Q: The binder covers a mostly helical surface of a STAS/SEC14 domain-containing protein from Malikia.

The target sequence is MPCEIIWEHKGVLKRLSGHVSADEFVRSVEAIQADPRFDDIRYVINDFSHVSSHELDADLLQELAAIQYGAQASNPQVRAVYAGLKNDPELAQLLQSILIGSKRSVYRVALFDTLPQARDWLQGEMRSAWRSGLGTRASTG

The starting 80-residue minibinder is MFSLRNLIIAIAQMAKRAKNLKKLDKALEKLAEDYPDLDPEAQEILKEAFDIARERIRDRPIDNEDIDEILERIIRRFFA

The predicted pose of the binder on its target:
Amino acid sequence: MPCEIIWEHKGVLKRLSGHVSADEFVRSVEAIQADPRFDDIRYVINDFSHVSSHELDADLLQELAAIQYGAQASNPQVRAVYAGLKNDPELAQLLQSILIGSKRSVYRVALFDTLPQARDWLQGEMRSAWRSGLGTRASTG
Amino acid sequence: MFSLRNLIIAIAQMAKRAKNLKKLDKALEKLAEDYPDLDPEAQEILKEAFDIARERIRDRPIDNEDIDEILERIIRRFFA
């Protein structure tokens, strides 16, 4: 199964493997966004650790950016995470330039060489958000 | 950064997720704020999306047929 969708308590792990076609990747994005749970999640992890080949090119990523921009109308806080990029620096550069490089994007995107690194970052993000909430309450109090 | 096609895709997804015309207008205003340097052709597409939404969709949930109508009208006006 090239795109396995695993729902977690606060997010989605998308396990990708083998050959990932453009159509399969887009369908996985649409399936997650159509699920009623989408509005409540805080992250989607795209794990490329077991991918041998893929069809993610610049045109597809630009289309995905537009799809994700529109979908953020109902979940502006969700983070798109791309992990397992250690052996694919060309994809990492393409993701960086298209999905991260625009200051006008409101969809939060982060890239990591490994899934454990992505998980560590997400834990830090959730702790930082909690700390900011406490700081905000203290400053207004 | 959006091509004209991708701008239309973003607008269609916003329409799909909006509950009513007021929320769609708010989402379109946000898009205009996020991309203030759209070229004139892109600005016309955004304005047409506003006009179509206000004409066709009043105080009801937007469905896939509404999205298809928006896209068909825009394509007919700007790419026919």

What does that surface offer?

A: The target presents a helix running through Glu63, Ala66, Ile67, Tyr69 and Gly70, flanked by Gln33, Asp39 and the loop residue Arg104. The binder's first two helices lie against it. All structures and outcomes here are computed, with no experimental confirmation.

Q: Each round changes binder residues in the parent, the best design so far, and the partners I name are the target's. Imagine Met14Leu, Leu31Phe and Asn64Leu. Met14 in helix 1 rests on Gly70, Leu31 in helix 2 on Tyr69, and Asn64 in helix 4 has no steady partner. How would predicted affinity compare?

A: Lower than the parent's. The variant has no reliable placement, so contacts cannot single out a cause.

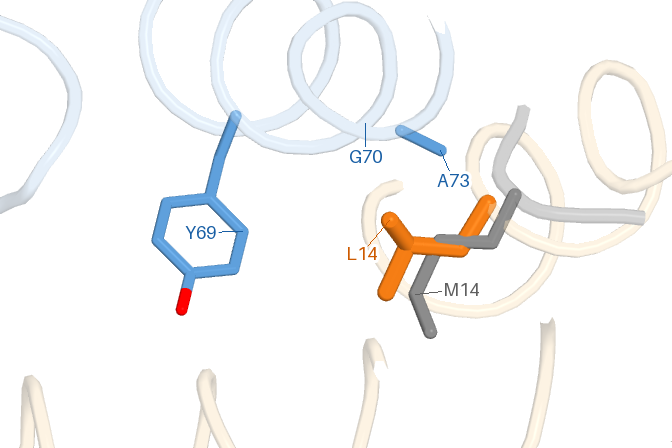
Met14Leu near target Tyr69, Gly70 and Ala73, with the old side chain gray, the new orange and the target blue. These views use one predicted model apiece and draw its polar contacts as dashes; some don't hold up in repeat predictions, and the text doesn't count them.

Q: Arg5 in helix 1 forms a salt bridge with Glu63, and Leu31 meets Tyr69. Is binding lost with Arg5Ile and Leu31Arg?

A: Yes, predicted binding declines sharply, and the pose is uncertain. Losing a charge pair and putting charge into a hydrophobic contact could both hurt.

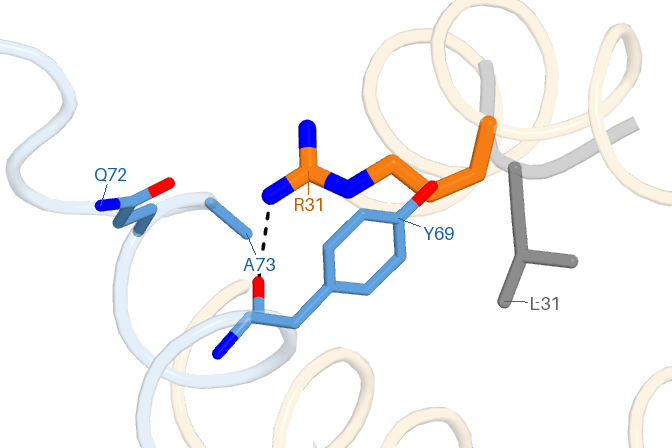
Leu31Arg near target Tyr69, Gln72 and Ala73.

Q: In helix 1, Ala10 touches Ala66, and Gln13 touches Ile67 and Gly70. Is binding better after Ala10Arg, Gln13His and Leu31Ala, or not?

A: Not. It's predicted to be far worse, without a dependable pose. Arginine may be too large to face the target's Ala66.

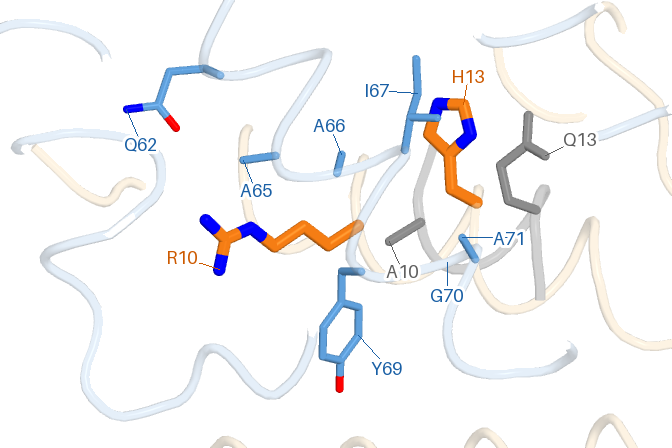
Ala10Arg and Gln13His near target Ala66, Ile67 and Gly70.

Q: Is an Ala10Gly, Leu31Met variant, altering those contacts with Ala66 and Tyr69, stronger or weaker?

A: Much weaker in the prediction, with no clear placement. Glycine gives up a methyl contact and may loosen the helix, though methionine could contribute.

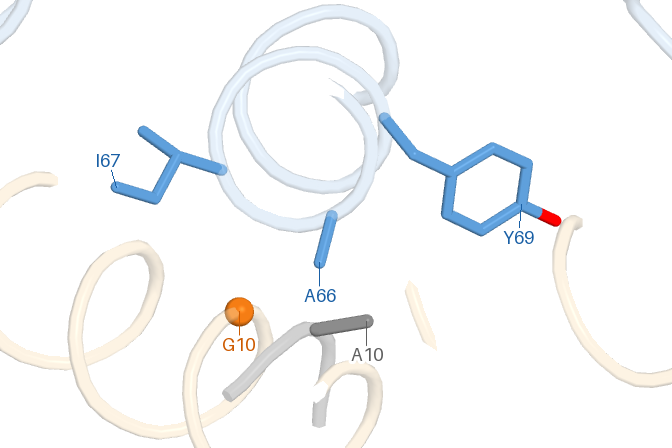
Ala10Gly near target Ala66, Ile67 and Tyr69.

Q: Imagine Asn6Asp and Arg17His, both in helix 1. Asn6 touches Ala66. Arg17 pairs with Asp39, hydrogen-bonds to Ser74 and the Gln33 backbone, and touches Phe38 and Ala71. How would affinity compare?

A: It's predicted to be lower, and the pose is unresolved. The new aspartate might be repelled by the target's nearby Glu63.

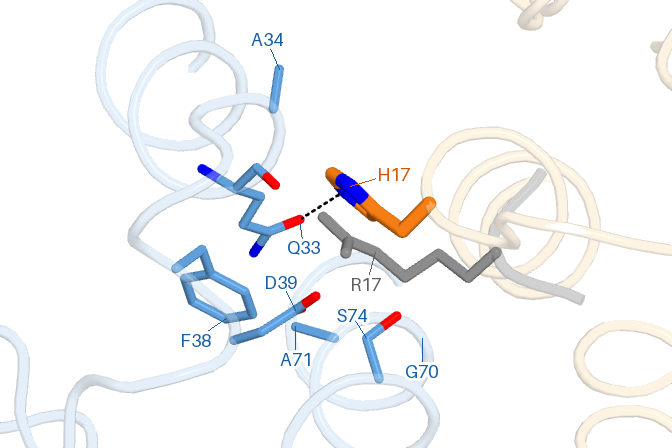
Arg17His near target Gln33, Phe38, Asp39 and Ser74.

Q: Is binding lost with Asn6Ser and Gln13Met, at the contacts with Ala66, Ile67 and Gly70?

A: Yes, computed binding declines. No trustworthy pose emerges to explain why.

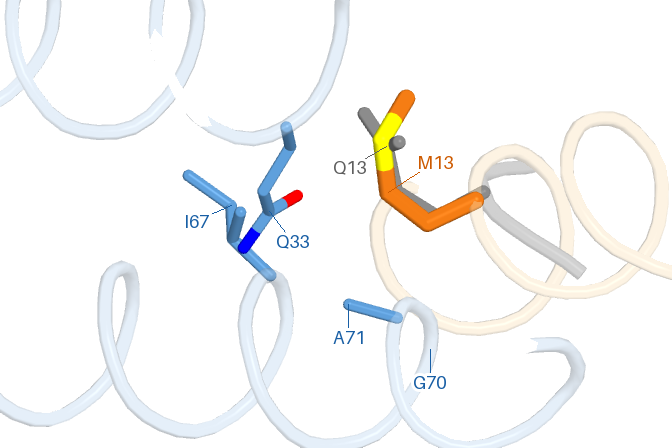
Gln13Met near target Gln33, Ile67 and Gly70.

Q: Phe2, in the opening loop, lies on Ala66 and Tyr69. In helix 2, Lys30 grazes Tyr69 and Val106, while Asp34 touches both, hydrogen-bonds to Tyr69 and makes a backbone hydrogen bond with Arg104. Is binding better after Phe2Asn, Lys30Ile and Asp34Glu?

A: No, it's predicted to be far worse, with placement uncertain. Losing the phenyl ring or lengthening the acid may disturb the fit around the target's Tyr69.

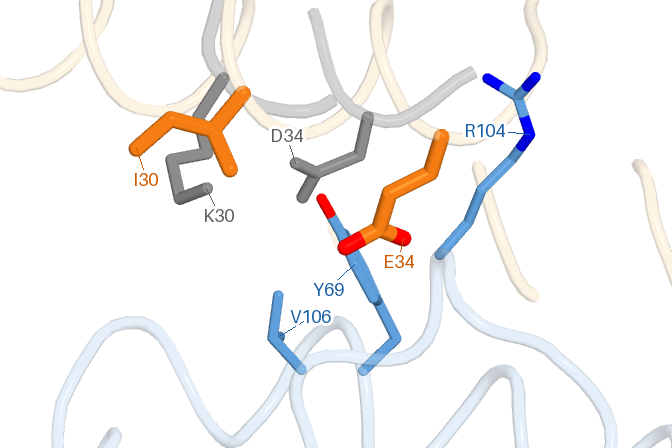
Asp34Glu and Lys30Ile, laid onto the parent's pose, near target Tyr69, Arg104 and Val106.

Q: Arg17 reaches Gln33, Asp39 and Ser74, among others, and Leu31 meets Tyr69. Is an Arg17His, Leu31Phe variant stronger or weaker?

A: Far stronger by prediction, and it becomes the parent. His17 gives up the salt bridge but hydrogen-bonds to the target's Gln33 and Ser74, nestling against Phe38, Gly70, Ala71 and Ala73. Phe31 keeps the Tyr69 contact. A compact ring plausibly suits that patch of small residues, and an aromatic suits tyrosine. Both changes appeared in losing combinations earlier, so context matters and neither earns sole credit.

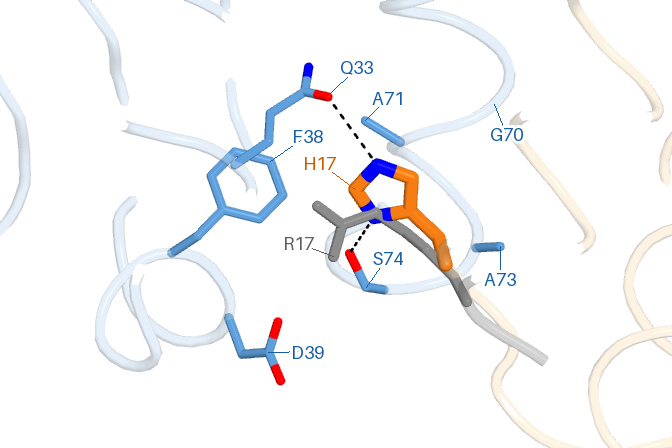
Arg17His near target Gln33, Phe38, Gly70 and Ser74.

Q: Imagine Arg5Tyr and Asp34Glu. Arg5 now only brushes Glu63, and Asp34 hydrogen-bonds to Tyr69. How would affinity compare?

A: Lower, the prediction says. Tyr5 finds no steady partner. Glu34 keeps the hydrogen bond, but the binder's Tyr35 leaves the target's Tyr69, perhaps displaced by the longer acid.

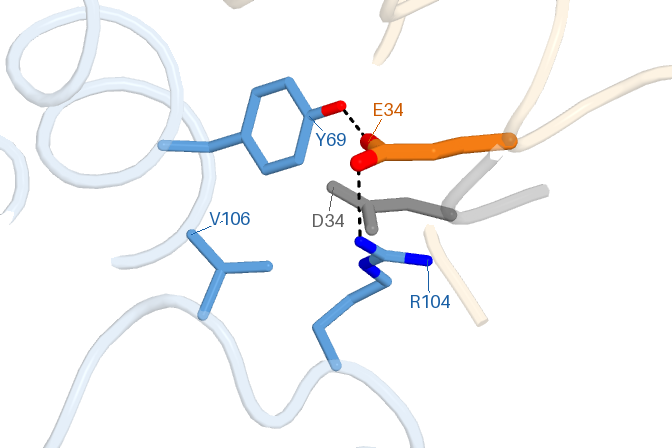
Asp34Glu near target Tyr69, Arg104 and Val106.

Q: Ala10 touches Ala66, and Phe31 touches Tyr69. Is binding lost with Ala10Ile and Phe31Tyr?

A: Yes, predicted binding falls steeply. Both keep their partners and Ile10 also reaches the target's Tyr69, but the binder's Met14 and Asp34 no longer nestle against that ring. Added bulk may crowd it.

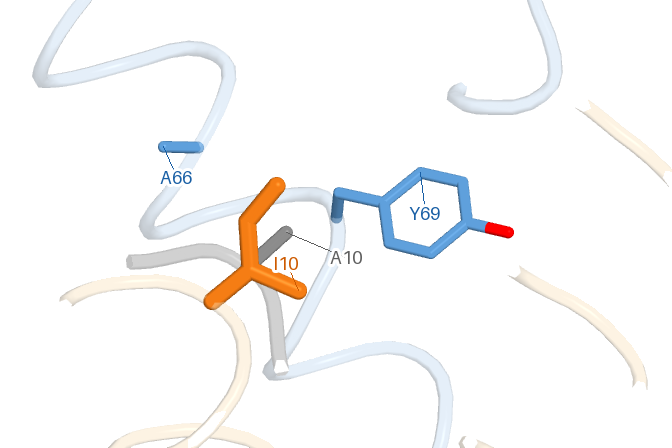
Ala10Ile near target Ala66 and Tyr69.

Q: His17 hydrogen-bonds to Gln33 and Ser74, while Asp37, in the loop after helix 2, has no steady partner. Is binding better after His17Leu and Asp37Glu?

A: No, it's far worse as modelled. Leu17 touches only the target's Gln33 and Ala71, and Glu37 finds nothing. The binder's Gln13 gains a hydrogen bond to Gln33, which probably cannot replace histidine's bonds and snug fit.

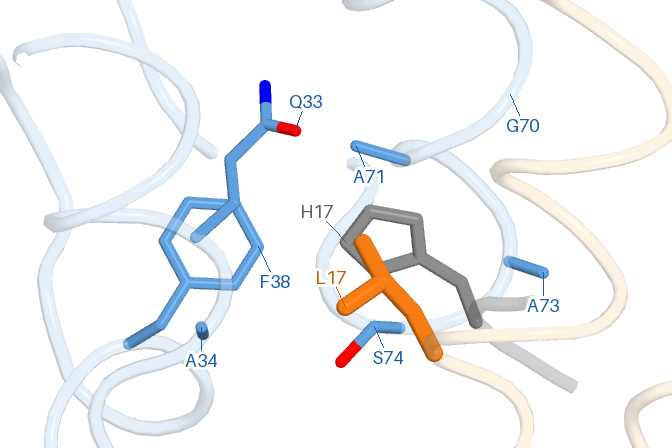
His17Leu near target Gln33, Ala71 and Ser74.

Q: Lys30 skims Tyr69 and Gln72, Asp34 hydrogen-bonds to Tyr69, and Asn64 now hydrogen-bonds to Glu30. Is a Lys30Ile, Asp34Asn, Asn64Ala variant stronger or weaker?

A: Much weaker, by prediction. Ile30 hardly reaches the target's Tyr69. Asn34 keeps its bond and adds a backbone one with Arg104, but the binder's Tyr35 slips off Tyr69, and Ala64 loses Glu30. Those losses may outweigh the gain.

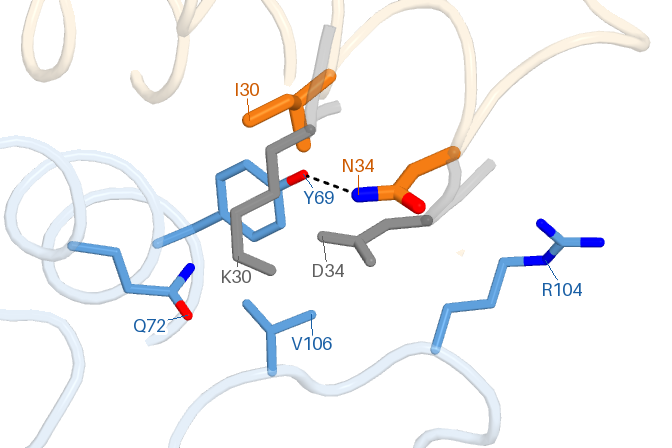
Asp34Asn and Lys30Ile near target Tyr69, Gln72 and Arg104.

Q: Imagine Asn6Ser, Met14Leu and Asp34Pro. Asn6 grazes Gln62, Glu63 and Ala66, Met14 lies on Tyr69 and Gly70, and Asp34 bonds to Tyr69. How would affinity compare?

A: Predicted affinity is far lower, with no settled pose. Proline cannot make that side-chain hydrogen bond and may distort helix 2.

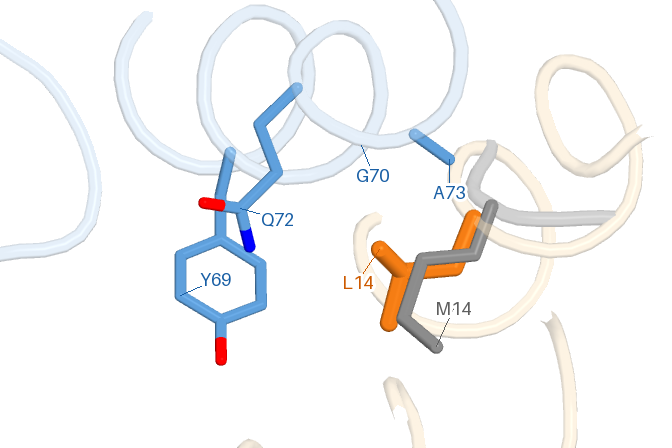
Met14Leu near target Tyr69, Gly70 and Ala73.

Q: Along helix 1, Ile9 touches Glu63 and Ala66, Ala10 touches Ala66, and Ala18 just reaches Ala73. Is binding lost with Ile9Thr, Ala10Leu and Ala18Phe?

A: Yes, computed binding drops heavily, and the placement is unreliable. Large groups replacing alanines could hold the helices apart.

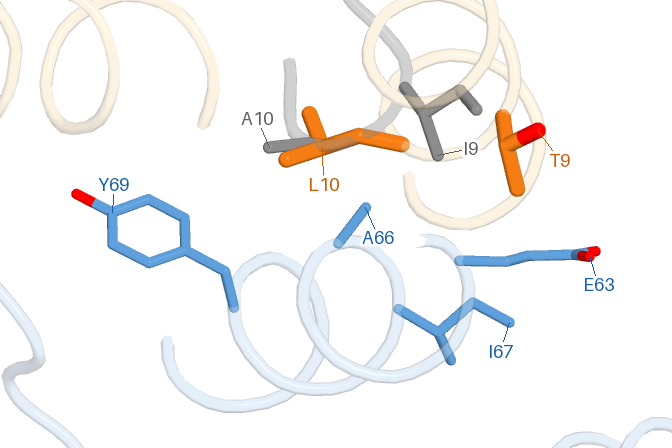
Ala10Leu and Ile9Thr near target Glu63, Ala66 and Ile67.

Q: Gln13 touches Ile67, loop residue Tyr35 touches Tyr69 and Arg104, and Asn64 bonds to Glu30. Is binding better after Gln13His, Tyr35Phe and Asn64Leu?

A: Better, yes, in the prediction, and this becomes the parent. His13 spans the target's Ile67 and Glu30, Phe35 keeps both partners, and Leu64 lies against Glu30. The binder's Lys16 gains Ala34, while Met14 loses Tyr69 and Gly70. Broader coverage around the target's Glu30 may help, though no change is isolated.

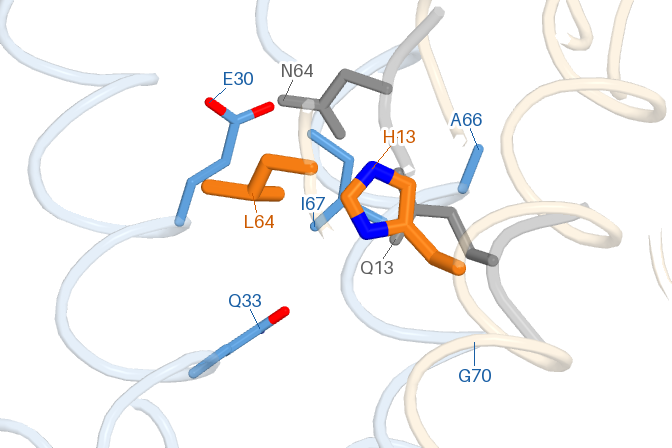
Gln13His and Asn64Leu near target Glu30 and Ile67.

Q: In helix 2, Ala27 grazes Ala73, and Asp34 bonds to Tyr69 and, through a backbone link, Arg104. Is an Ala27Glu, Asp34Glu variant stronger or weaker?

A: Far weaker, as modelled. Glu27 presses on the target's Ala73, and Glu34 keeps Tyr69 but loses Arg104. The binder's Phe35 leaves Tyr69, though Met14 regains it. Again, the longer acid may unsettle its neighbor.

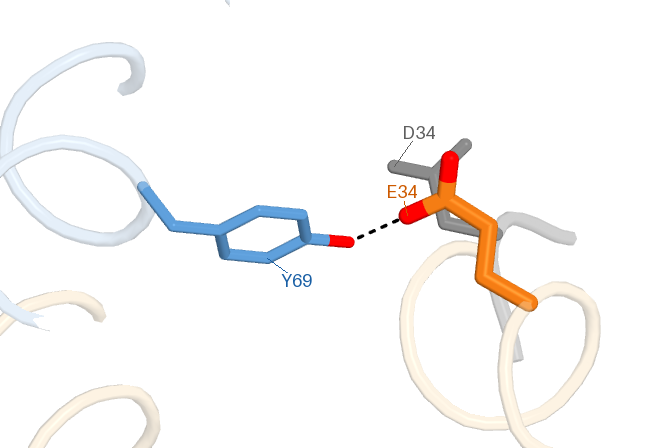
Asp34Glu near target Tyr69.

Q: Imagine Lys19Arg and Leu64Met. Lys19, in the loop after helix 1, forms a salt bridge with Asp39, and Leu64 touches Glu30. How would affinity compare?

A: Predicted affinity is roughly unchanged, so the parent stays. Both replacements keep their partners, probably because they preserve positive charge and hydrophobicity, respectively.

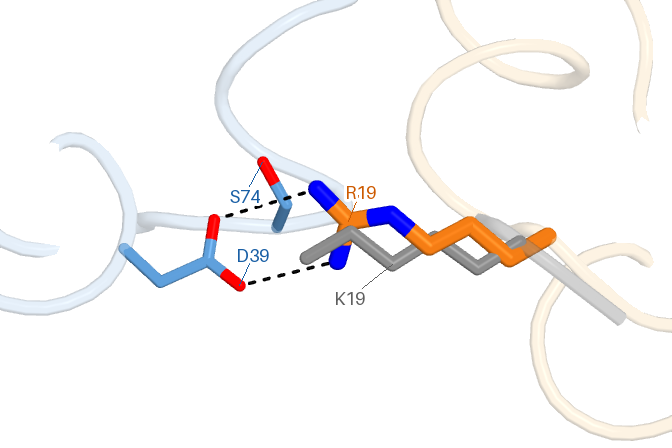
Lys19Arg near target Asp39 and Ser74.

Q: Lys16 in helix 1 bonds to the Gln33 backbone and touches Ala34, while Asp68 in helix 4 has no steady partner. Is binding lost with Lys16Phe and Asp68Tyr?

A: No, predicted binding is preserved, and the parent stays. Phe16 trades its hydrogen bond for contact with the target's Gln33 and Ala34, and Tyr68 hydrogen-bonds to Glu30. The contacts don't explain the lack of gain.

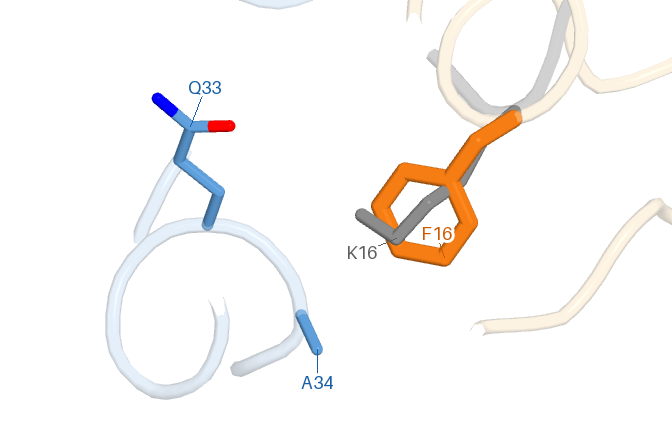
Lys16Phe near target Gln33 and Ala34.

Q: Which design is best overall?

A: The one carrying Gln13His, Arg17His, Leu31Phe, Tyr35Phe and Asn64Leu, predicted to bind far better than the start, with a confidently modelled interface.

Its sequence is MFSLRNLIIAIAHMAKHAKNLKKLDKALEKFAEDFPDLDPEAQEILKEAFDIARERIRDRPIDLEDIDEILERIIRRFFA

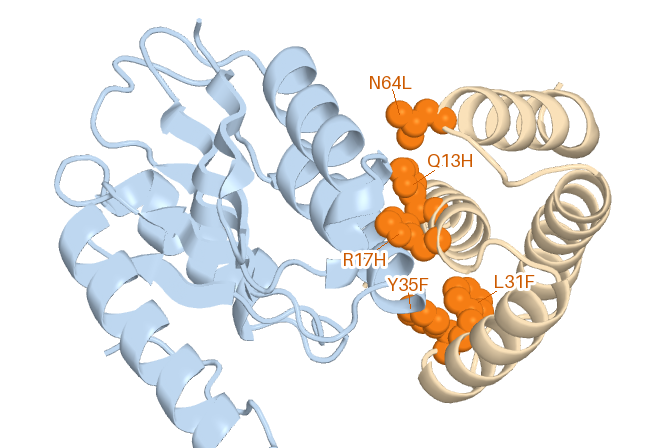
The final complex, with the target pale blue, the binder pale orange and changed side chains as orange spheres.

Q: What does this target want from a binder?

A: The predictions favor a compact, hydrogen-bonding ring at binder position 17, between the target's Gln33 and Ser74, and alanine at 10 facing Ala66. Around the target's Tyr69, they favor phenylalanines at binder positions 2, 31 and 35, with aspartate at 34. Histidine at 13 and leucine or methionine at 64 cover the target's Glu30, while positive charges at 5 and 19 meet its Glu63 and Asp39.

They disfavor bulk or glycine at binder position 10, leucine at 14 or 17, and replacing Asp34, even with glutamate. Since changes always come in groups, each preference remains an inference.